# Lecture Notes: Step-by-Step Mutation of a 90-Residue Minibinder

The target is cystatin-B-like isoform X1 from *Mobula hypostoma*, possibly a single domain of it.

Target sequence: MEGQTGTEQIVGGLSSPKKANGDIQAIVELMSSACSVKPAVEKDMDMKLKEYDAKLYCTQVVAGTMYYIKIHIGPGDECIHVKIFIPLPNLGQDTCFGGTQKHKKLSDPIIGF

Starting binder sequence: GKITKIELYENAKEDEIIEKMKNIVESIEYDEDAFERIKKILEEKMEDVDAEISEDGKMLEILYKGYIFWFVAEDGEIRSMYVYKLKLNQ

Computed backbone of the complex, before any changes:
């Protein structure tokens, strides 16, 4: 059995998708000294986002919580998926933005990245 | 089970929501299925709550009313509660 080192990806470890609410919107709009989520998304997209409404999310609880969130951003059905890690606070780590998947439809499944 | 370690972050201060959540969790005797029972209770009794259990079963995460809670099981009991306040309407 081959072990993988250097890439610790947990396939199929995500929760079922759930409808985003005000708490999830607050997460995609987090502003802290170490991480400002919407500006980081905009930098990664190389554009400003006028529509930015969280729709669905999945979570993975791992020494904190990894959030994978579908955000509606454009005309019609255009979404992105963003990854945000909120670490267990006692670890001395900051919330971090982990990347964006572009060109998603509202109907596309959220898959861990 | 008695929670003996409570850490509040992001200007979180003890309030009725935090106390309510702590009391619910402390009311459940710990065993290997305790977090599943807590998750079910929360989902039955609260609106707009999200509860998930870590893959190793030793942590329960709850997203509720502008807070993220983590409850951590150690040494056969739920010992720690960590609370992160999201910046929501007060």
């Amino acid at each position: 059995m081959e072990g993988q080192t250097g890439t610790e990806q947990i396939v199929g470890g995500l929760s079922s998708p759930k409808k985003a609410n005000g708490d999830i919107q607050a997460i995609v709009e987090l502003m802290s000294s170490a991480c400002s989520v919407k500006p980081a998304v905009e930098k990664d997209m190389d554009m400003k986002l006028k529509e930015y409404d969280a729709k669905l999310y999945c979570t993975q609880v791992v020494a904190g919580t990894m959030y994978y969130i579908k955000i509606h951003i454009g005309p019609g059905d255009e979404c992105i998926h963003v990854k945000i890690f909120i670490p267990l606070p006692n670890l001395g780590q900051d919330t971090c933005f982990g990347g964006t998947q572009k060109h998603k439809k509202l109907s596309d499944p959220i898959i861990g990245f | 089970g008695k929670i003996t370690k409570i850490e509040l972050y992001e200007n979180a201060k003890e309030d009725e929501i935090i106390e309510k959540m702590k009391n619910i969790v402390e009311s459940i005797e710990y065993d290997e299925d305790a977090f599943e029972r807590i998750k079910k209770i929360l989902e039955e009794k609260m609106e707009d709550v999200d509860a998930e259990i870590s893959e190793d079963g030793k942590m329960l995460e709850i997203l509720y009313k502008g807070y993220i809670f983590w409850f951590v099981a150690e040494d056969g009991e739920i010992r720690s509660m960590y609370v992160y306040k999201l910046k929501l309407n007060q």

All structures and binding effects below were computed by a model, not measured, so whether any of these designs really binds is unknown.

## 1. Glu61Ser

The mutation Glu61Ser fell on the binder's third strand. In the starting design, Glu61 packed against the target's Val61 and Thr65 and hydrogen-bonded to the target's Tyr67.

The Glu61Ser substitution was predicted to enhance affinity for the target by a large margin, and it was carried forward. The new Ser61 still packed against the target's Val61 and now hydrogen-bonded to Thr65. Nearby, binder Leu63 gained contact with the target's Ile27, and binder Lys39 no longer sat close to the like-charged Lys18 of the target. A likely reason is that a small, uncharged polar side chain suits a spot shared by a greasy valine and a polar threonine better than a charged one does.

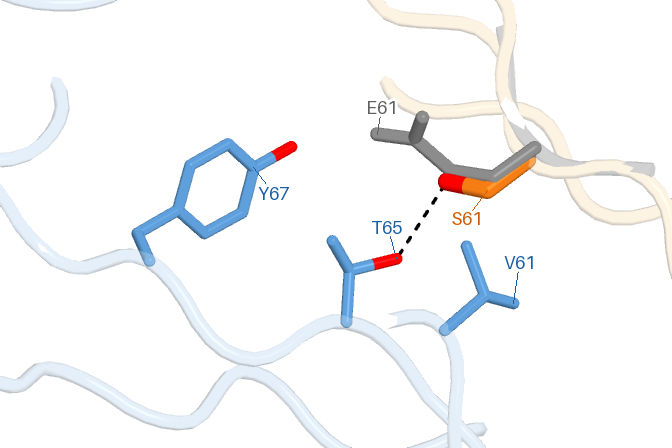
Close-up of Glu61Ser, with the old side chain in gray, the new one in orange and the target's Val61, Thr65 and Tyr67 in blue. The close-ups each come from a single predicted structure, whose polar contacts are dashed; some don't hold up in repeat predictions, and the text doesn't count them.

## 2. Tyr9Lys/Met59Ala

This step joined two mutations. Tyr9, in a binder loop, lay against the target's Pro89. Met59, on the third strand, was packed among the target's Val61, Ala63 and Leu88.

Versus the best design so far, the Tyr9Lys/Met59Ala variant was probably the weaker binder, and it was set aside. Lys9 kept its contact with Pro89, but Ala59 had no steady contact with the target, and binder Leu63 lost Ile27. Some contacts appeared elsewhere: binder Glu7 with the target's Asn90, Glu55 with Gln60, and Trp70 with Pro87. The lost hydrophobic contact at position 59 may have mattered most, although the two mutations were not separated here.

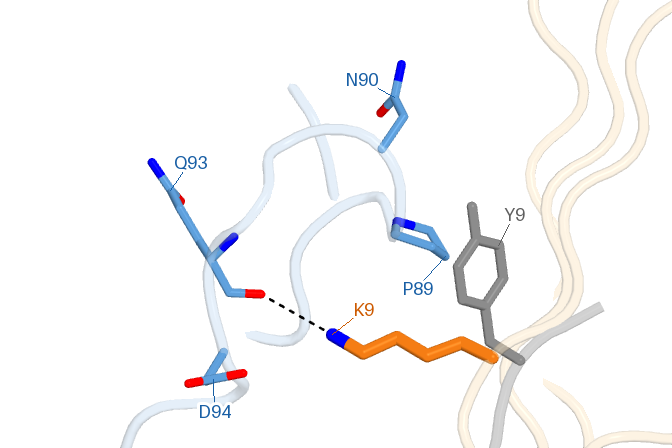
Close-up of Tyr9Lys, with the target's Pro89, Asn90, Gln93 and Asp94.

## 3. Ala51Leu

Ala51 sits on the binder's second strand, between Asp50 and Glu52. It only grazed the target's Lys18. The mutation Ala51Leu put a larger hydrophobic side chain there.

Under Ala51Leu, predicted affinity for the target went down, and the best design so far stayed as it was. Leu51 did no more than graze Lys18 in its turn. Two contacts were gained elsewhere, a hydrogen bond from binder Glu10 to the target's Ser33 and packing of binder Tyr84 on Leu30. The contacts therefore do not explain the result.

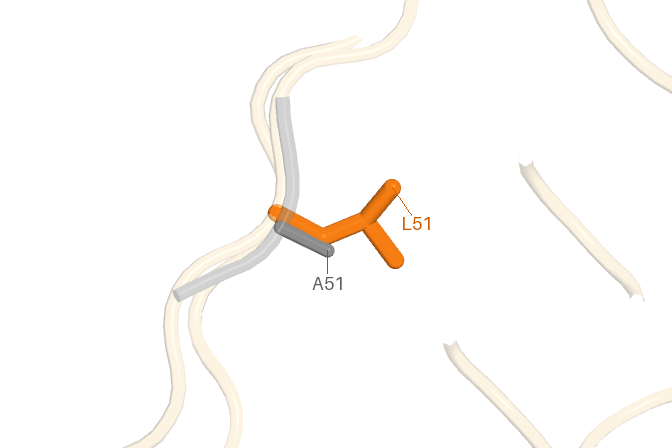
Close-up of Ala51Leu, where no target residue is close enough to be drawn.

## 4. Glu52Gln

Glu52, also on the second strand, packed against the target's Ser15 and Lys18 and formed a salt bridge with that lysine. Glu52Gln kept the side chain's length and polarity but removed its negative charge.

A note on Glu52Gln: it was predicted to weaken affinity for the target, and it was not kept. Gln52 made only light contact with the target's Ser15, Lys18, Thr59 and Val61, and the salt bridge was gone. Because the two side chains are so alike in size, the loss of charge opposite a lysine is the likely cause.

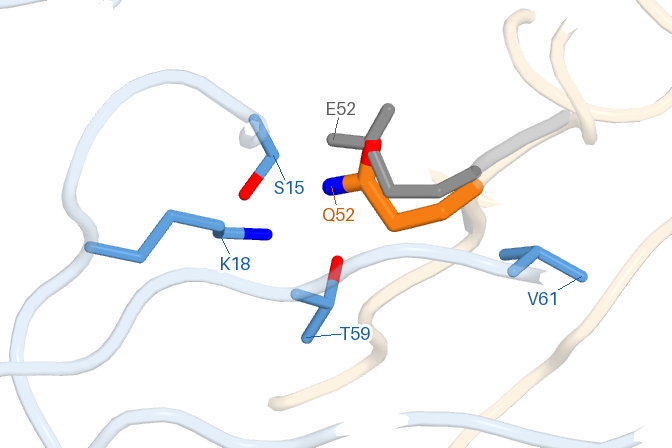
Close-up of Glu52Gln, with the target's Ser15, Lys18, Thr59 and Val61.

## 5. Ile68Val/Leu86Arg

Ile68, on the binder's fourth strand, packed against the target's Tyr67 and Ile86. Leu86, in a loop near the binder's end, lay against the target's Ile27. Ile68Val trimmed one side chain slightly, while Leu86Arg exchanged a hydrophobic one for a long, charged one.

Following Ile68Val/Leu86Arg, the target was expected to be bound far worse than by the best design so far, so neither mutation was retained. The model did not settle on a trustworthy placement of the binder, which leaves no new contacts to interpret. Placing a charge beside an isoleucine is the more drastic of the two changes and may be to blame, but the pair was never split.

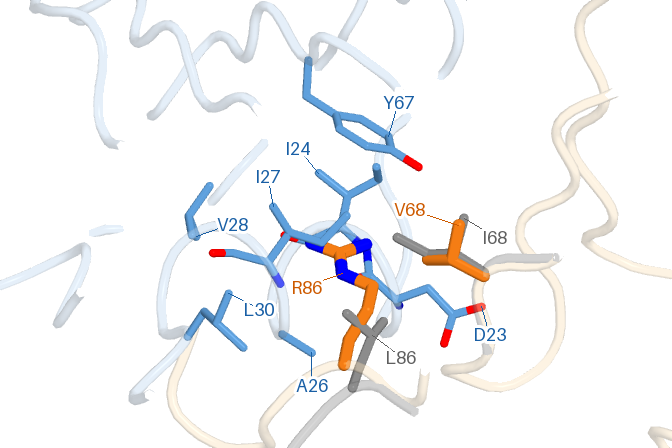
Close-up of Leu86Arg and Ile68Val laid onto the earlier design's pose, with target residues including Asp23, Ile27 and Tyr67.

## 6. Leu63Trp/Lys87Arg

Leu63, on the third strand, packed against the target's Asp23, Ile24 and Ile27. Lys87, in the loop near the end of the chain, had no steady contact with the target. Leu63Trp brought in a much larger aromatic ring, and Lys87Arg kept the positive charge.

Against the best design so far, Leu63Trp/Lys87Arg was predicted to leave a much poorer binder, and it was dropped. Again the predicted complex had no dependable arrangement. Since Lys87 touched little and its charge was preserved, the bulk of tryptophan at position 63 is the likelier problem, though this remains an inference.

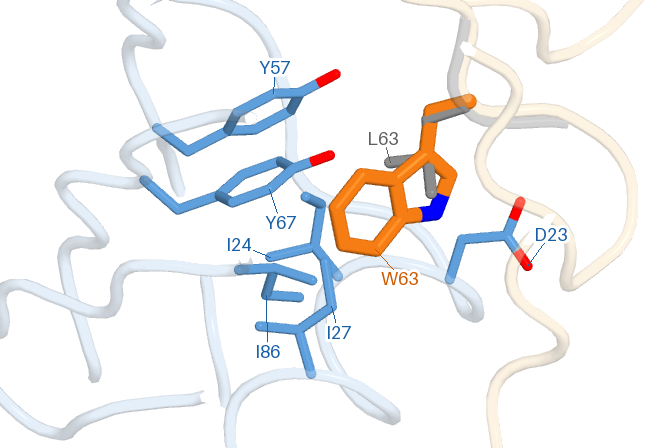
Close-up of Leu63Trp laid onto the earlier design's pose, with target residues including Asp23, Ile24 and Ile27.

## 7. Ile53Ala/Tyr82Phe

Ile53, on the second strand, just brushed the target's Val61. Tyr82, on the fifth strand, packed against the target's Leu88 and Asn90 and hydrogen-bonded to Asn90. Ile53Ala shortened a hydrophobic side chain, and Tyr82Phe removed only a hydroxyl group.

The Ile53Ala/Tyr82Phe substitution was predicted to reduce affinity for the target greatly, and the best design so far was left unchanged. No reliable pose emerged. Phenylalanine cannot make tyrosine's side-chain hydrogen bond to Asn90, which may have contributed, but the effect cannot be assigned to either mutation alone.

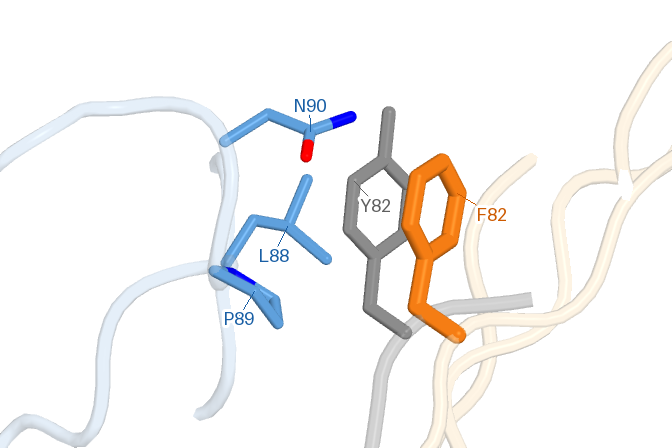
Close-up of Tyr82Phe, with the target's Leu88, Pro89 and Asn90.

## 8. Glu52His/Met59Pro

This step returned to two positions already seen. Glu52 held its salt bridge with the target's Lys18 and packed on Ser15, and Met59 packed against the target's Val61, Ala63 and Leu88. Glu52His removed a full negative charge, and Met59Pro put a proline into the third strand.

Versus the best design so far, the Glu52His/Met59Pro variant was probably much the weaker binder, and it was discarded. The model could not place the binder with confidence. Proline lacks the backbone NH that strands use for pairing, so it may have disturbed the strand itself, while the lost acid may have cost the link to Lys18. The step does not tell these apart.

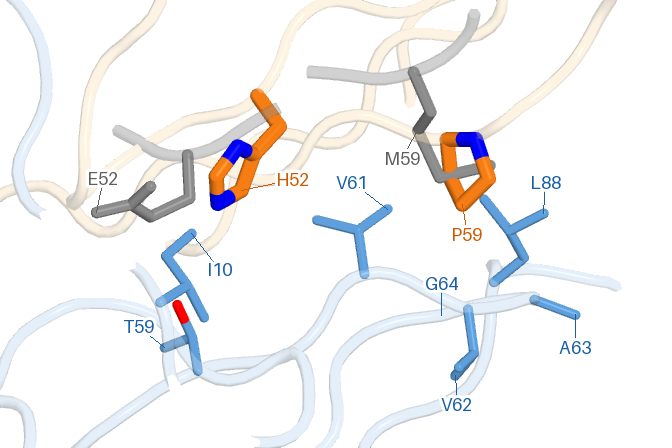
Close-up of Glu52His and Met59Pro, with target residues including Thr59, Val61, Ala63 and Leu88.

## 9. Ala51Trp

Position 51 was tried again, this time with the largest side chain available. As before, the Ala51 being replaced only skimmed the target's Lys18.

Under Ala51Trp, predicted affinity for the target went down, and alanine stayed. Trp51 touched Lys18 no more firmly than alanine had. Next to it, binder Glu52 moved its packing from the target's Ser15 to Val61. These small shifts do not account for the result, but leucine and tryptophan have now both fared worse here than alanine.

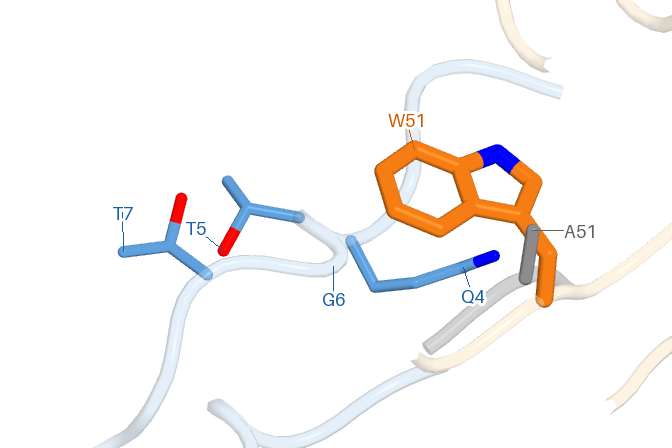
Close-up of Ala51Trp, with the target's Gln4, Thr5, Gly6 and Thr7.

## 10. Asp50Trp/Lys87Trp

Asp50, on the second strand, packed against the target's Lys18 and Tyr57, formed a salt bridge with Lys18 and hydrogen-bonded to Tyr57. Lys87 had no steady contact. Both became tryptophan.

A note on Asp50Trp/Lys87Trp: it was predicted to weaken affinity for the target severely, and it was not adopted. Trp50 packed widely, on the target's Ser15, Lys18, Tyr57 and Thr59, with a hydrogen bond to Thr59, while Trp87 merely grazed Leu30. Binder Val49 also gained a backbone hydrogen bond to Lys18. However, the salt bridges from both position 50 and Glu52 to Lys18 disappeared, as did binder Tyr84's hydrogen bond to Thr95. The likely lesson is that added aromatic contact did not make up for lost charge pairing.

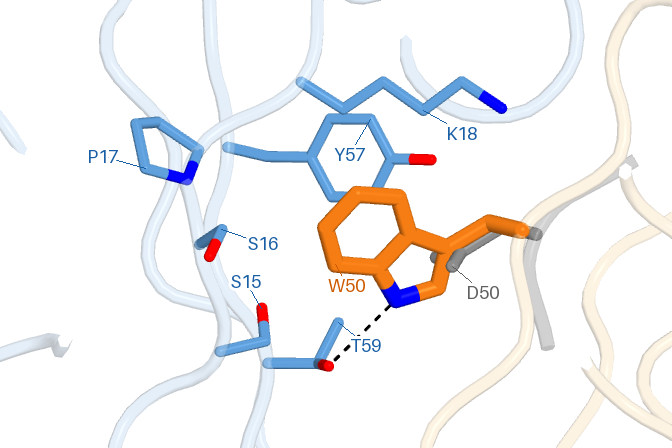
Close-up of Asp50Trp, with target residues including Ser15, Lys18, Tyr57 and Thr59.

## 11. Tyr82Arg

Here position 82 was changed by itself. Tyr82 packed against the target's Leu88 and Asn90 and hydrogen-bonded to Asn90. Tyr82Arg replaced the aromatic ring with a flexible, positively charged chain.

Following Tyr82Arg, the target was expected to be bound worse than by the best design so far, and tyrosine was kept. Arg82 packed only on the target's Pro89, with both earlier partners and the hydrogen bond lost. A probable reason is that arginine did not replace tyrosine's mix of aromatic surface and hydrogen bonding.

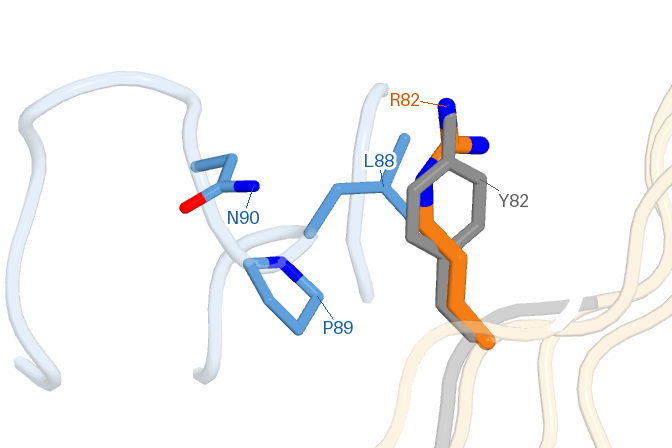
Close-up of Tyr82Arg, with the target's Leu88, Pro89 and Asn90.

## 12. Met59Asn/Leu63Val

Two neighbors on the third strand changed together. Met59 packed against the target's Val61, Ala63 and Leu88, and Leu63 against Asp23, Ile24 and Ile27. Met59Asn introduced a polar side chain, and Leu63Val a shorter hydrophobic one.

Against the best design so far, Met59Asn/Leu63Val was predicted to leave a far poorer binder, so both original residues remained. Asn59 only brushed Leu88, and Val63 kept Asp23 but lost both isoleucines. Binder Glu52 also gave up its packing on Ser15. The likely cause is lost hydrophobic contact, with the share of each mutation unknown.

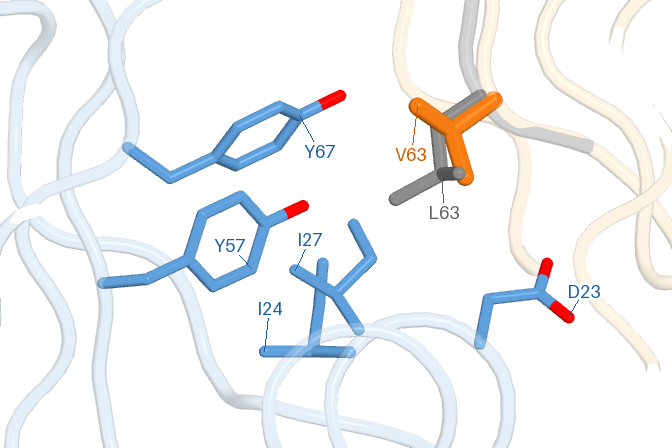
Close-up of Leu63Val, with target residues including Asp23, Ile24 and Ile27.

## 13. Ser61Trp/Tyr82Trp

Ser61, introduced in step 1, packed against the target's Val61 and hydrogen-bonded to Thr65. Tyr82 packed against Leu88 and Asn90 and hydrogen-bonded to Asn90. Both were changed to tryptophan.

The Ser61Trp/Tyr82Trp substitution was predicted to reduce affinity for the target strongly, and it went no further. The complex came back without a credible pose. Tryptophan is far bulkier than serine, so crowding at position 61 is plausible, but the change at position 82 may have contributed too.

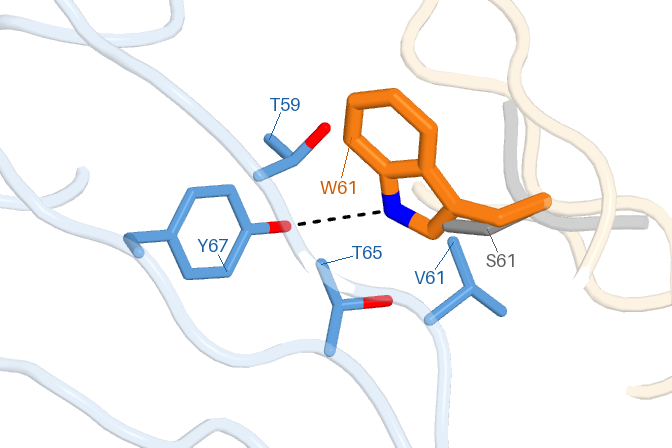
Close-up of Ser61Trp, with the target's Thr59, Val61, Thr65 and Tyr67.

## 14. Ile28Val/Met59Leu

Ile28, in a binder loop, had no steady contact with the target. Met59 packed against the target's Val61, Ala63 and Leu88. Both mutations exchanged one hydrophobic side chain for another.

Versus the best design so far, the Ile28Val/Met59Leu variant was probably the stronger binder, and both mutations were carried forward. Val28 still had no steady contact, and Leu59 packed against the same three target residues as methionine had. The contact pattern does not explain the gain, nor does it show which mutation brought it. It does fit a preference for a sizeable hydrophobic side chain at position 59.

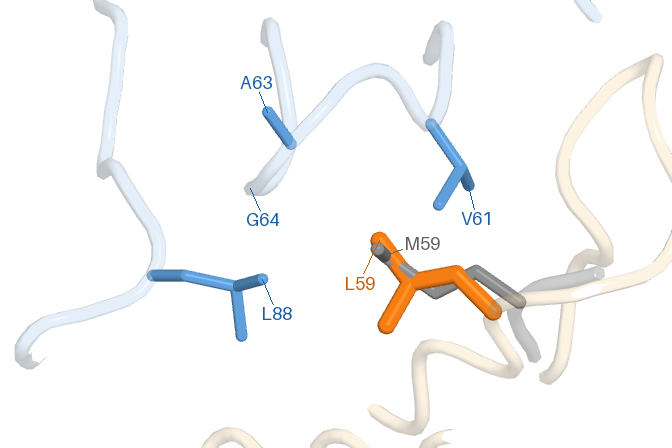
Close-up of Met59Leu, with the target's Val61, Ala63, Gly64 and Leu88.

## 15. Leu63Lys

Leu63 was now changed alone. It packed against the target's Asp23, Ile24 and Ile27, and Leu63Lys put a positive charge in its place.

Under Leu63Lys, predicted affinity for the target went down sharply, and leucine was retained. The model offered no trustworthy pose. An acid, Asp23, lies close by, yet any attraction to it evidently did not rescue the variant. The likely reason is that a charged side chain is a poor match for the two isoleucines.

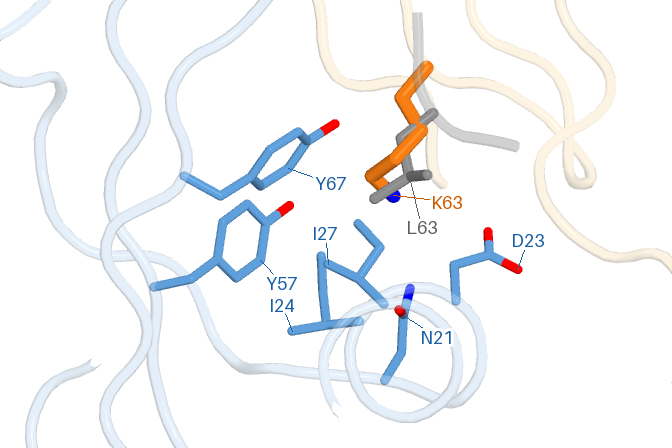
Close-up of Leu63Lys, with target residues including Asp23, Ile24 and Ile27.

## 16. Tyr84Val/Lys87Pro

Tyr84, on the fifth strand, packed against the target's Ile86 and hydrogen-bonded to Thr95. Lys87 lightly touched the target's Ala26, Leu30 and Met31. Tyr84Val removed an aromatic ring, and Lys87Pro removed a charge.

A note on Tyr84Val/Lys87Pro: it was predicted to improve affinity for the target, and the pair joined the best design so far. Val84 packed on the target's Pro89, and Pro87 still grazed Leu30. Binder Tyr9 gained contact with Asn90, while binder Ile68 lost Tyr67 and Leu86 lost Ala26. With losses as well as gains, the contacts do not clearly explain the improvement, and it cannot be credited to one mutation.

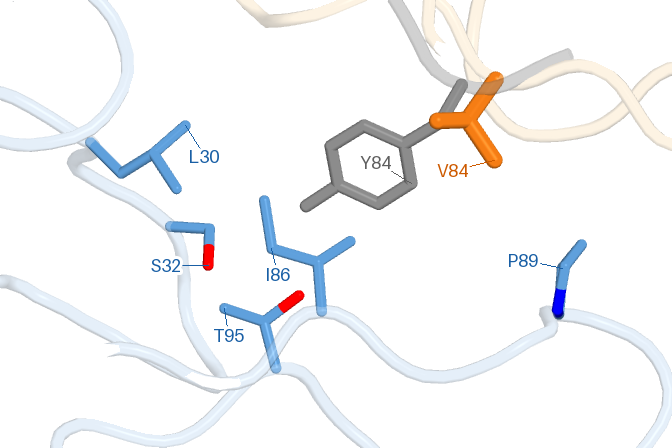
Close-up of Tyr84Val, with target residues including Ile86, Pro89 and Thr95.

## 17. Leu63Lys/Lys65Arg

Leu63Lys appeared again, now with Lys65Arg. Leu63 packed against the target's Asp23 and Ile24. Lys65, in a loop, used its backbone to hydrogen-bond to Asp23.

Following Leu63Lys/Lys65Arg, the target was expected to be bound far worse than by the best design so far, and neither mutation was taken up. The binder's position could not be predicted reliably. Leu63Lys had already done as badly alone, so it probably suffices to explain the result, and Lys65Arg cannot be judged from this step.

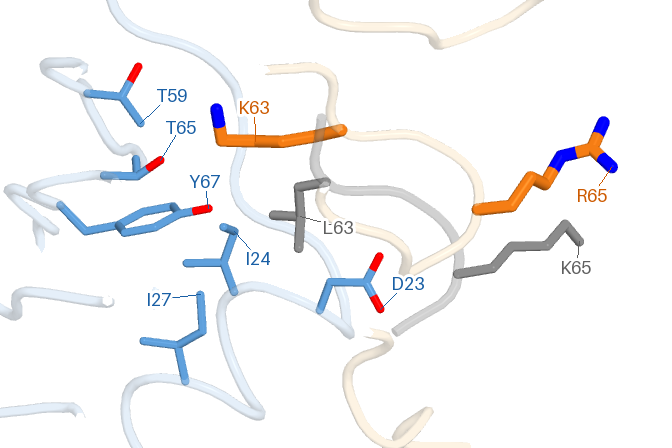
Close-up of Leu63Lys and Lys65Arg, with target residues including Asp23, Ile24 and Ile27.

## 18. Asp50Ile/Lys65Arg

Asp50 packed against the target's Lys18 and Tyr57, with a salt bridge to the lysine and a hydrogen bond to the tyrosine. Lys65 again made its backbone hydrogen bond to Asp23. Asp50Ile replaced an acid with a hydrophobic side chain, and Lys65Arg kept the charge.

Against the best design so far, Asp50Ile/Lys65Arg was predicted to leave a much poorer binder, and it was rejected. Ile50 packed on the target's Ile24 and Tyr57, and Arg65 preserved the backbone bond. Binder Asp48 gained a backbone hydrogen bond to Asn21 and Leu63 gained Tyr67, but Glu52 lost Ser15. Losing the acid that paired with Lys18 is the likeliest cause, although the mutations came together.

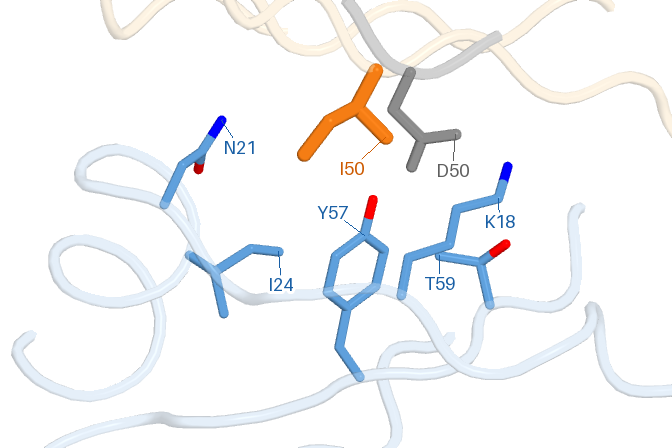
Close-up of Asp50Ile, with target residues including Lys18, Ile24 and Tyr57.

## The final design

The best design overall was the one standing after step 16. It carried Ile28Val, Met59Leu, Glu61Ser, Tyr84Val and Lys87Pro, and was predicted to bind far better than the starting design.

Final binder sequence: GKITKIELYENAKEDEIIEKMKNIVESVEYDEDAFERIKKILEEKMEDVDAEISEDGKLLSILYKGYIFWFVAEDGEIRSMYVVKLPLNQ

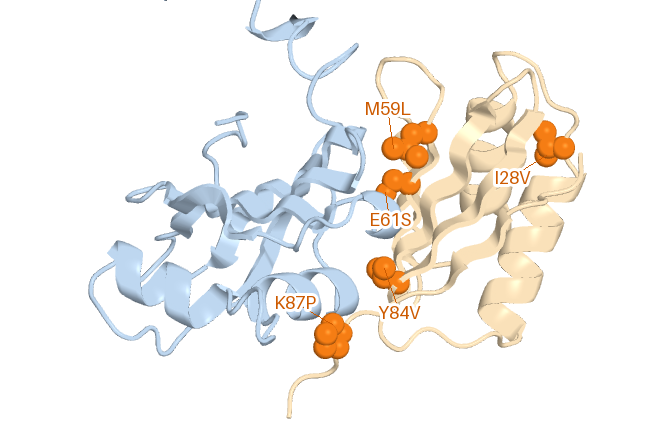
The whole final complex, with the target in pale blue, the binder in pale orange and the side chains that differ from the start as orange spheres.

## What this target wants from a binder

The predictions favor acids facing the target's Lys18. Glutamate at binder position 52 is the better supported, since glutamine alone did worse. Aspartate at position 50 is also favored, though both of its replacements were tried alongside other mutations.

On the third strand, the predictions favor leucine at position 63, against the target's Asp23 and Ile24. Lysine failed there by itself, and tryptophan and valine failed in company. Position 59 seems to want a sizeable hydrophobic side chain against Val61, Ala63 and Leu88: leucine came with a gain, while alanine, proline and asparagine came with losses, always in pairs. Between them, position 61 favors small, polar serine over glutamate.

At position 82, tyrosine is favored for its packing and its hydrogen bond to Asn90. Arginine was worse alone, and phenylalanine and tryptophan were worse in pairs. Position 51 favors alanine over leucine or tryptophan, for reasons the contacts do not show. Trp70, which packs along the target's 86–89 stretch, and the backbone bonds from positions 65 and 66 to Asp23 also carry the modelled interface, but replacements at 66 and 70 were never tried.

What the predictions advise against is removing the acids opposite Lys18, putting charge at position 63, and assuming that a larger side chain or a longer list of contacts means tighter binding.